Researcher: The target is thioredoxin domain-containing protein 17 from Lymnaeoidea, or possibly one domain of it: MNMVRTISVHGYEALTKALSGIQGSVYILFSGSQDEYGVSWCPDCVKAEPVINKNLEKAPSDATFIHCHVGDRNYWKKQDNEFRKDPKFLVKCVPTLLKFGSPQRLEEEQLFKDDLIQMMFEED

The starting nanobody, numbered sequentially along the chain, is: EVQLVESGGGVVQPGGSLRLSCVASRIIFSSSWMAWYRQTPGNQRDWLATITGRGRTVYADSVKGRFTVSRDNAKNTVYLQMNSLRPEDTALYYCRDMDYSYWGQGTLVTVSS

Co-folded model of the target and the binder:
Amino acid sequence: MNMVRTISVHGYEALTKALSGIQGSVYILFSGSQDEYGVSWCPDCVKAEPVINKNLEKAPSDATFIHCHVGDRNYWKKQDNEFRKDPKFLVKCVPTLLKFGSPQRLEEEQLFKDDLIQMMFEED
Amino acid sequence: EVQLVESGGGVVQPGGSLRLSCVASRIIFSSSWMAWYRQTPGNQRDWLATITGRGRTVYADSVKGRFTVSRDNAKNTVYLQMNSLRPEDTALYYCRDMDYSYWGQGTLVTVSS
């Protein structure tokens, strides 16, 4: 069974710290944060997550998958937040799945399509 | 510096066809993933189709079987062939460079009798 290493981080600082220690291919899912009951303010993120998760086995065996919870809705709506400004990410919407170090990304409803997710994991 | 220019929009009757073009400048087009979107007033842009650098394609359910995306790397152009057009296909159509999220200015398609 191909088990991709998975990490969950909350917020920009945690993401940058996690990235400093990782070798191999890195894929980052940016999604809206959950409240204390586990409910996300981002319905598309909720819909996308199970589709992405069932396709993780298609990623390279040495890959790391990071699920990054960007913050609450008020933080995310600020157009100058760190995720939108950082040239390493330039996240414009959630959900976004990107391959770190590459410009390739899938956004919003694209993340409901198994074929697109599989293509992203299979193409380098 | 990067420019994406859509063309080919216009007015067409229901059941008709149109072919949209998007010409890219100042990018490495042959490796870029390219996509088509459309937008109606007051709504978000809806994703329609993606074509990879190697020519693999994926379509939104709403257009599958009616729309075909293709590319000509020698001309730095991506196309959207739209067949069996319906009034609900009326929208501003955008191409997008998925590698860097560059957008064009859009080309208007109106499906009306």

Modeller: Nothing here is measured: all structures and effects on binding are a model's predictions.

Researcher: What does Met98 to Asn do in the binder's CDR3?

Modeller: The design is predicted to bind better and becomes the reference. Met98 only grazes the target's Pro103, Arg105 and Gln110, and Asn98 keeps just a light touch on Arg105. The binder's Asp46 also comes near the target's Glu109, a like charge, so these contacts don't explain the gain.

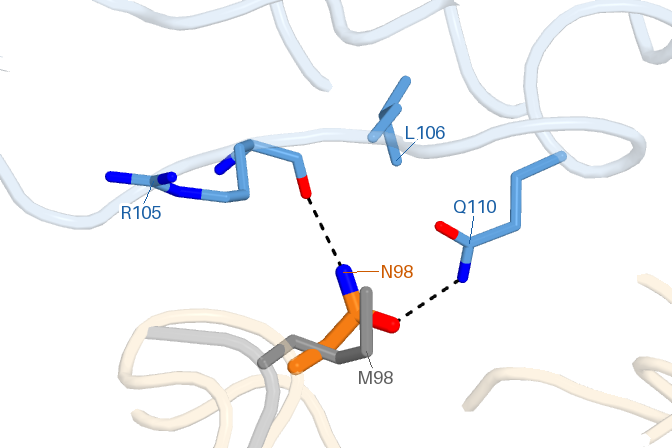
Met98 to Asn beside the target's Arg105, Leu106 and Gln110, with the old side chain gray, the new one orange and target residues blue. These views use one predicted model apiece and draw its polar contacts as dashes; a bond that most other predictions lack is treated as absent in the text.

Researcher: And the binder's Thr50 to Gln, in CDR2?

Modeller: It ranks about the same, so the reference keeps Thr50. Threonine rests against the target's Leu116. The longer glutamine preserves that, reaches Met119 and forms a hydrogen bond with Gln110. The cost of immobilising a flexible polar chain may cancel what the extra contacts offer.

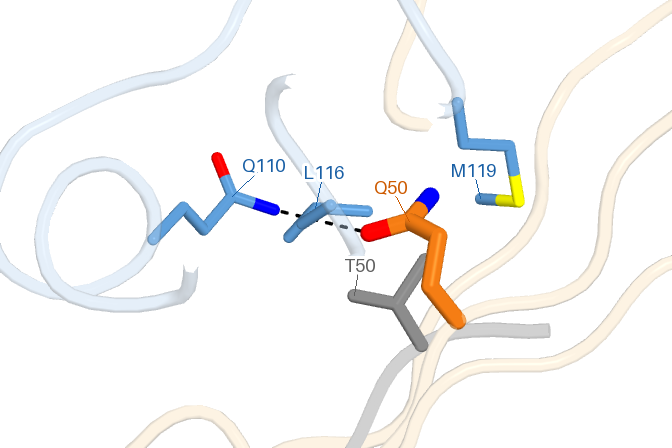
Thr50 to Gln with the target's Gln110, Leu116 and Met119.

Researcher: Back at position 98 of the binder, what about Asn98 to Tyr?

Modeller: Predicted affinity decreases sharply, and Asn98 stays. Asparagine lightly touches the target's Arg105, while with tyrosine the model cannot place the binder reliably. Since the flexible methionine is accommodated here, a broad, rigid ring is probably more than the space allows.

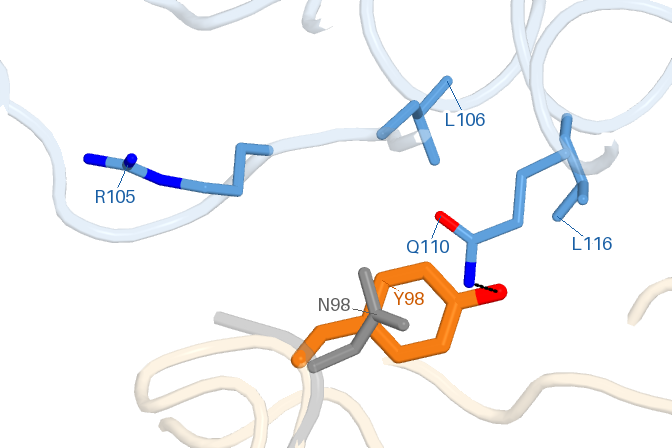
Asn98 to Tyr with the target's Arg105, Leu106, Gln110 and Leu116.

Researcher: How does Thr52 to Tyr fare in the binder's CDR2?

Modeller: That design ranks far lower and is set aside. The small threonine lies against the target's Met119. The tyrosine version has no dependable binding arrangement, so I can only infer that the ring crowds that helix.

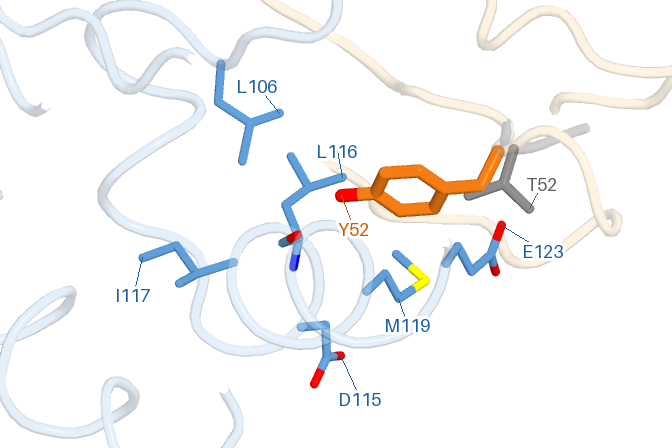
Thr52 to Tyr, overlaid on the earlier design's pose, with target residues including Leu116, Met119 and Glu123.

Researcher: What about Thr52 to Leu?

Modeller: Computed binding again goes down steeply, so Thr52 remains. Leucine might seem a natural partner for the target's Met119, yet no trustworthy complex emerges. Even this side chain may be too bulky, or the site may need a polar group like threonine's.

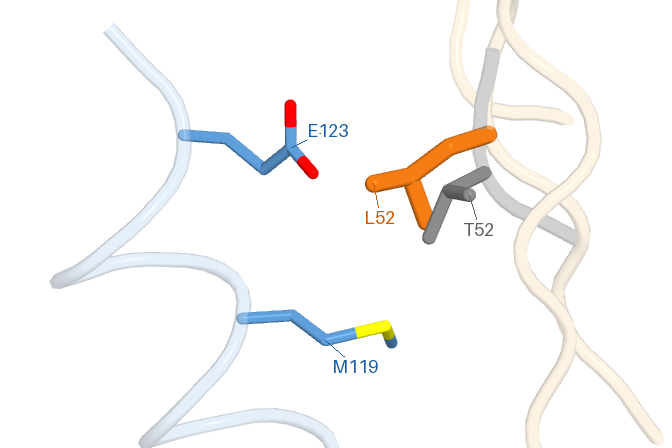
Thr52 to Leu with the target's Met119 and Glu123.

Researcher: Further along the binder's CDR2, what happens with Arg56 to Leu?

Modeller: Predicted affinity is essentially unchanged, and the reference stands. Arg56 lies along the target's Met119 and forms salt bridges with Glu122 and Glu123. Leucine keeps only the Met119 contact, and the binder's Thr52 loses its own contact with that residue. The salt bridges seem to add little on balance, as is common for exposed ion pairs competing with water.

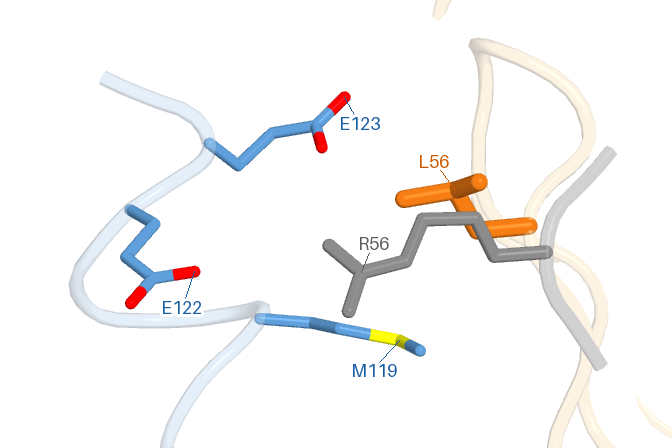
Arg56 to Leu with the target's Met119, Glu122 and Glu123.

Researcher: And the binder's Thr52 to Asp?

Modeller: This design is predicted to bind far better. It is the new reference, carrying Asp52 and Asn98. Aspartate sits against the target's Met119 as threonine does, but also puts a negative charge near Glu123, which would normally be unfavorable. Taken with tyrosine and leucine, this suggests a preference for small polar side chains, though the contacts don't show why aspartate does so much better than threonine.

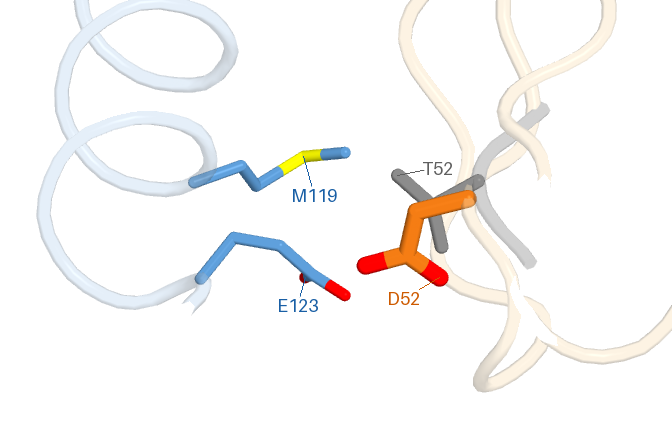
Thr52 to Asp with the target's Met119 and Glu123.

Researcher: What does Arg96 to His do in the binder's CDR3?

Modeller: It is level with the reference by the score, so Arg96 is retained. The salt bridge to the target's Glu107 dwindles to a faint contact, and the binder's Asp99 leaves Gln104. Meanwhile the binder's Trp33 meets Leu106, its Tyr37 hydrogen-bonds to Gln110, and its Arg56 hydrogen-bonds to the backbone of Met119. Those gains may offset the losses.

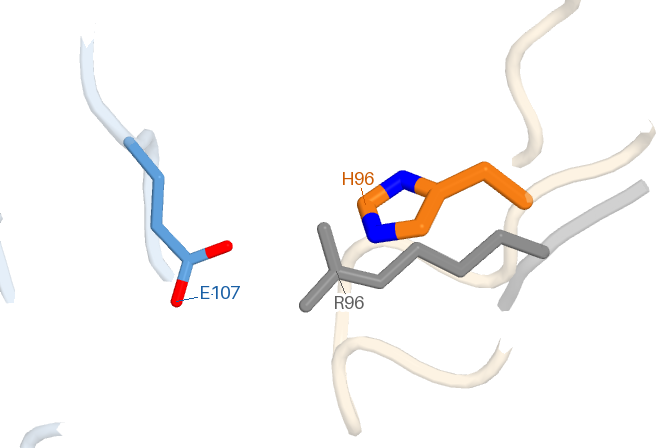
Arg96 to His with the target's Glu107.

Researcher: In the same loop, how about Tyr100 to Val?

Modeller: Computed binding goes down, and Tyr100 stays. Its ring rests on the target's Pro103, whereas valine makes no lasting contact. The target's Gln104 also gains the binder's Trp33 as a partner and loses Asp99. Aromatic rings pair well with proline, and valine is probably too short to substitute.

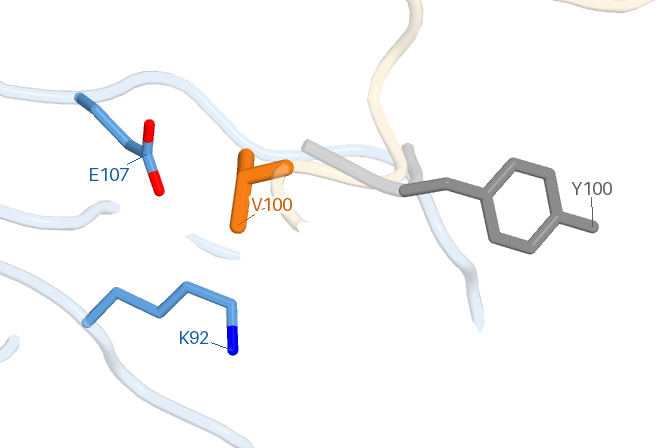
Tyr100 to Val, with the old binder overlaid on the new pose, and the target's Lys92 and Glu107.

Researcher: And its neighbour on the binder, Asp99 to Glu?

Modeller: The mutation is inferior by the score and is not kept. Asp99 fits against the target's Pro103 and Gln104, while glutamate touches only Pro103. The charge is the same, so the extra methylene probably spoils the fit to this target loop.

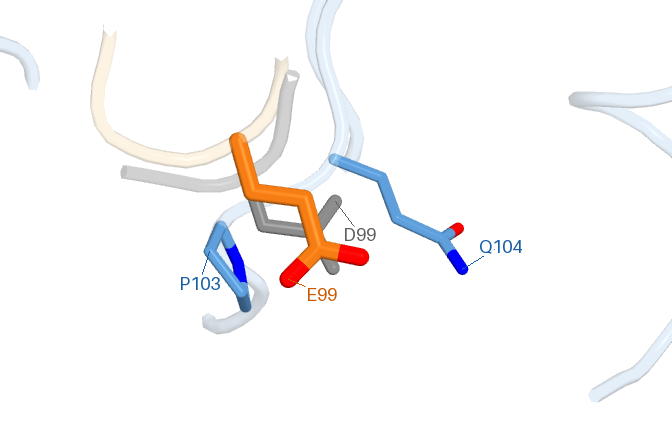
Asp99 to Glu with the target's Pro103 and Gln104.

Researcher: Returning to the binder's CDR2, what about Thr50 to Tyr?

Modeller: It is predicted to bind much worse, leaving the reference as it is. Threonine contacts the target's Leu116, but with tyrosine the model settles on no convincing complex. Glutamine is tolerated, so the site seems to accept a slender, flexible chain while lacking room for a ring.

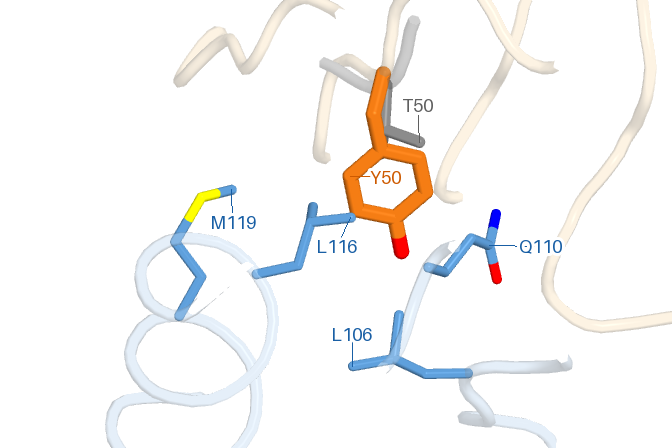
Thr50 to Tyr with the target's Leu106, Gln110, Leu116 and Met119.

Researcher: What happens in the binder's CDR1 with Trp33 to Gln?

Modeller: Predicted affinity decreases greatly, so Trp33 is kept. Tryptophan covers the target's Met119, Met120 and Glu123, and with glutamine the binder's position becomes uncertain. Methionines pack well against aromatic faces, and a narrow polar chain presumably cannot replace that surface.

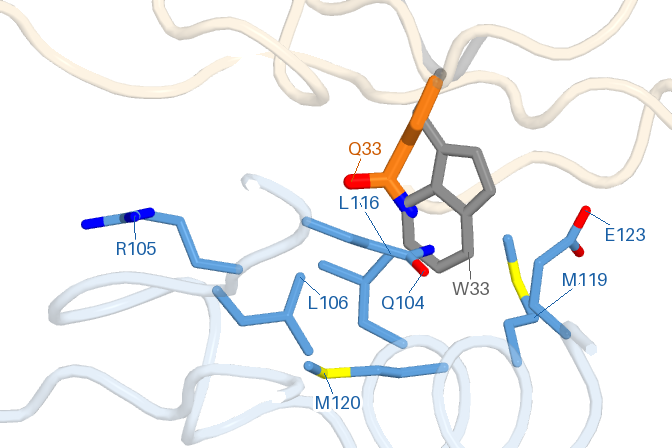
Trp33 to Gln, overlaid on the earlier design's pose, with target residues including Met119, Met120 and Glu123.

Researcher: And Trp33 to Asp?

Modeller: It also ranks far lower and is discarded. Again there is no reliable complex to inspect. Aspartate would remove the cover over the target's methionines and add a negative charge near Glu123. Glutamine fares badly without any charge, so losing the large ring is the likely common cause.

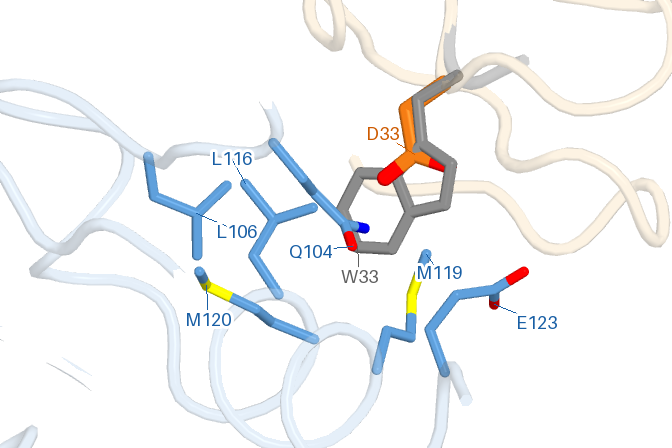
Trp33 to Asp, overlaid on the earlier design's pose, with target residues including Met119, Met120 and Glu123.

Researcher: How does the binder's Arg56 to Glu compare?

Modeller: It is far inferior by the score, and Arg56 stays. In the reference, arginine lies against the target's Met119 and pairs with Glu122. With glutamate, no credible arrangement is found. Neutral leucine is tolerated in the earlier reference, so the likely trouble is repulsion from the target's Glu122 and Glu123, perhaps compounded by the binder's own Asp52.

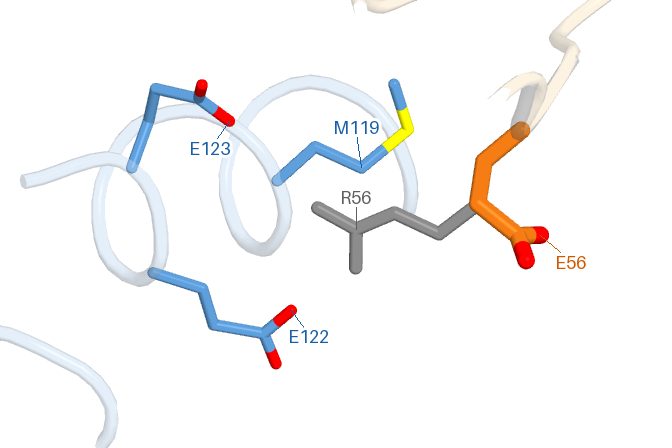
Arg56 to Glu, overlaid on the earlier design's pose, with the target's Met119, Glu122 and Glu123.

Researcher: What about Gly53 to Pro, also in the binder's CDR2?

Modeller: Computed binding goes up, and Pro53 joins Asp52 and Asn98 in the reference. Neither glycine nor proline makes a sustained contact with the target. Proline restricts the backbone, so it may hold the loop in a shape suited to binding, but that is an inference.

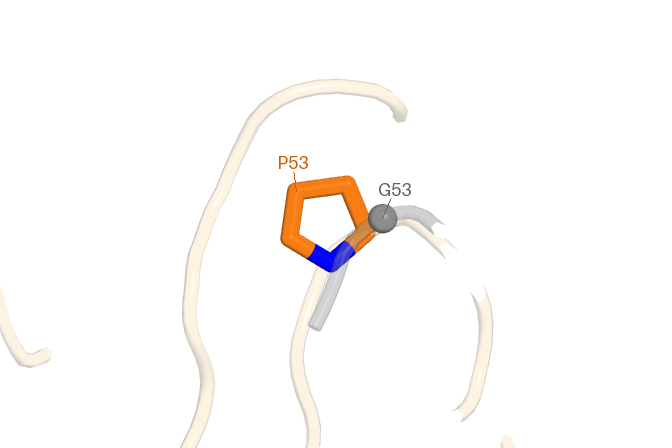
Gly53 to Pro, with no target residue close enough to be drawn.

Researcher: And next to it, Arg54 to Lys?

Modeller: The design ranks about the same, so Arg54 remains. Arginine has no persistent contact with the target, and lysine merely brushes Glu123. The mutation conserves the charge at what appears to be a peripheral position.

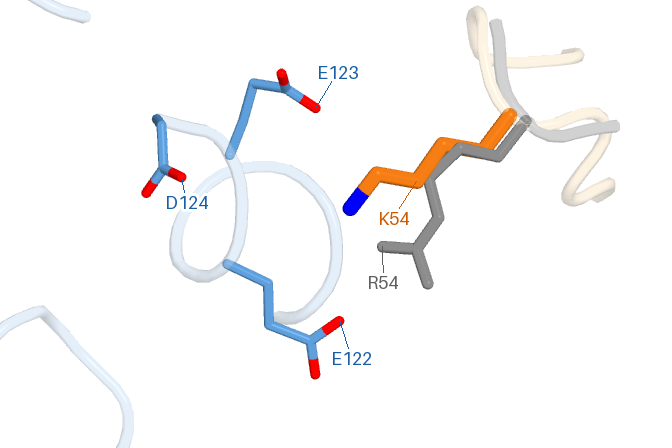
Arg54 to Lys with the target's Glu122, Glu123 and Asp124.

Researcher: Which design is best overall?

Modeller: The one combining Thr52 to Asp, Gly53 to Pro and Met98 to Asn, which is predicted to bind far better than the start: EVQLVESGGGVVQPGGSLRLSCVASRIIFSSSWMAWYRQTPGNQRDWLATIDPRGRTVYADSVKGRFTVSRDNAKNTVYLQMNSLRPEDTALYYCRDNDYSYWGQGTLVTVSS

Its interface is modelled with confidence. In this complex, the binder's Asn98 hydrogen-bonds to the target's Gln110 and the backbone of Arg105, which may account for asparagine's advantage, although those bonds are not seen when it is first introduced.

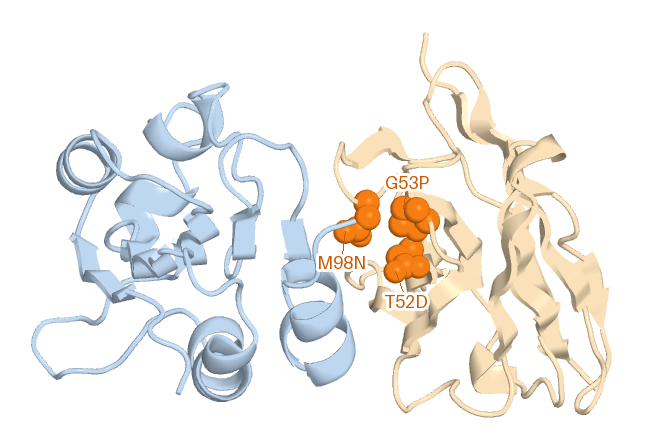
The whole final complex, with the target pale blue, the binder pale orange and the side chains that differ from the start as orange spheres.

Researcher: So what does this target want from a binder?

Modeller: The predictions favor nonpolar cover for the target's helical Leu116, Met119 and Met120. The binder supplies it through a large aromatic at 33, along with Trp47 and Val58. Binder Trp47 and Tyr59 also make backbone hydrogen bonds to the target's Glu109 and Lys113 respectively, and Asp61 forms a salt bridge with Lys113, but positions 47, 58, 59 and 61 are untested.

Around that core, the predictions favor compact polar residues in the binder: Asp at 52, Asn at 98, and Thr or the slender Gln at 50, with Pro at 53 possibly bracing the loop. Against the target's Pro103 and Gln104, they prefer the short Asp99 and the aromatic Tyr100. The salt bridges from the binder's Arg56 and Arg96 each appear replaceable.

They disfavor tyrosine at binder positions 50, 52 and 98, leucine at 52, smaller polar replacements for Trp33, and a negative charge at 56 facing the target's acidic tail.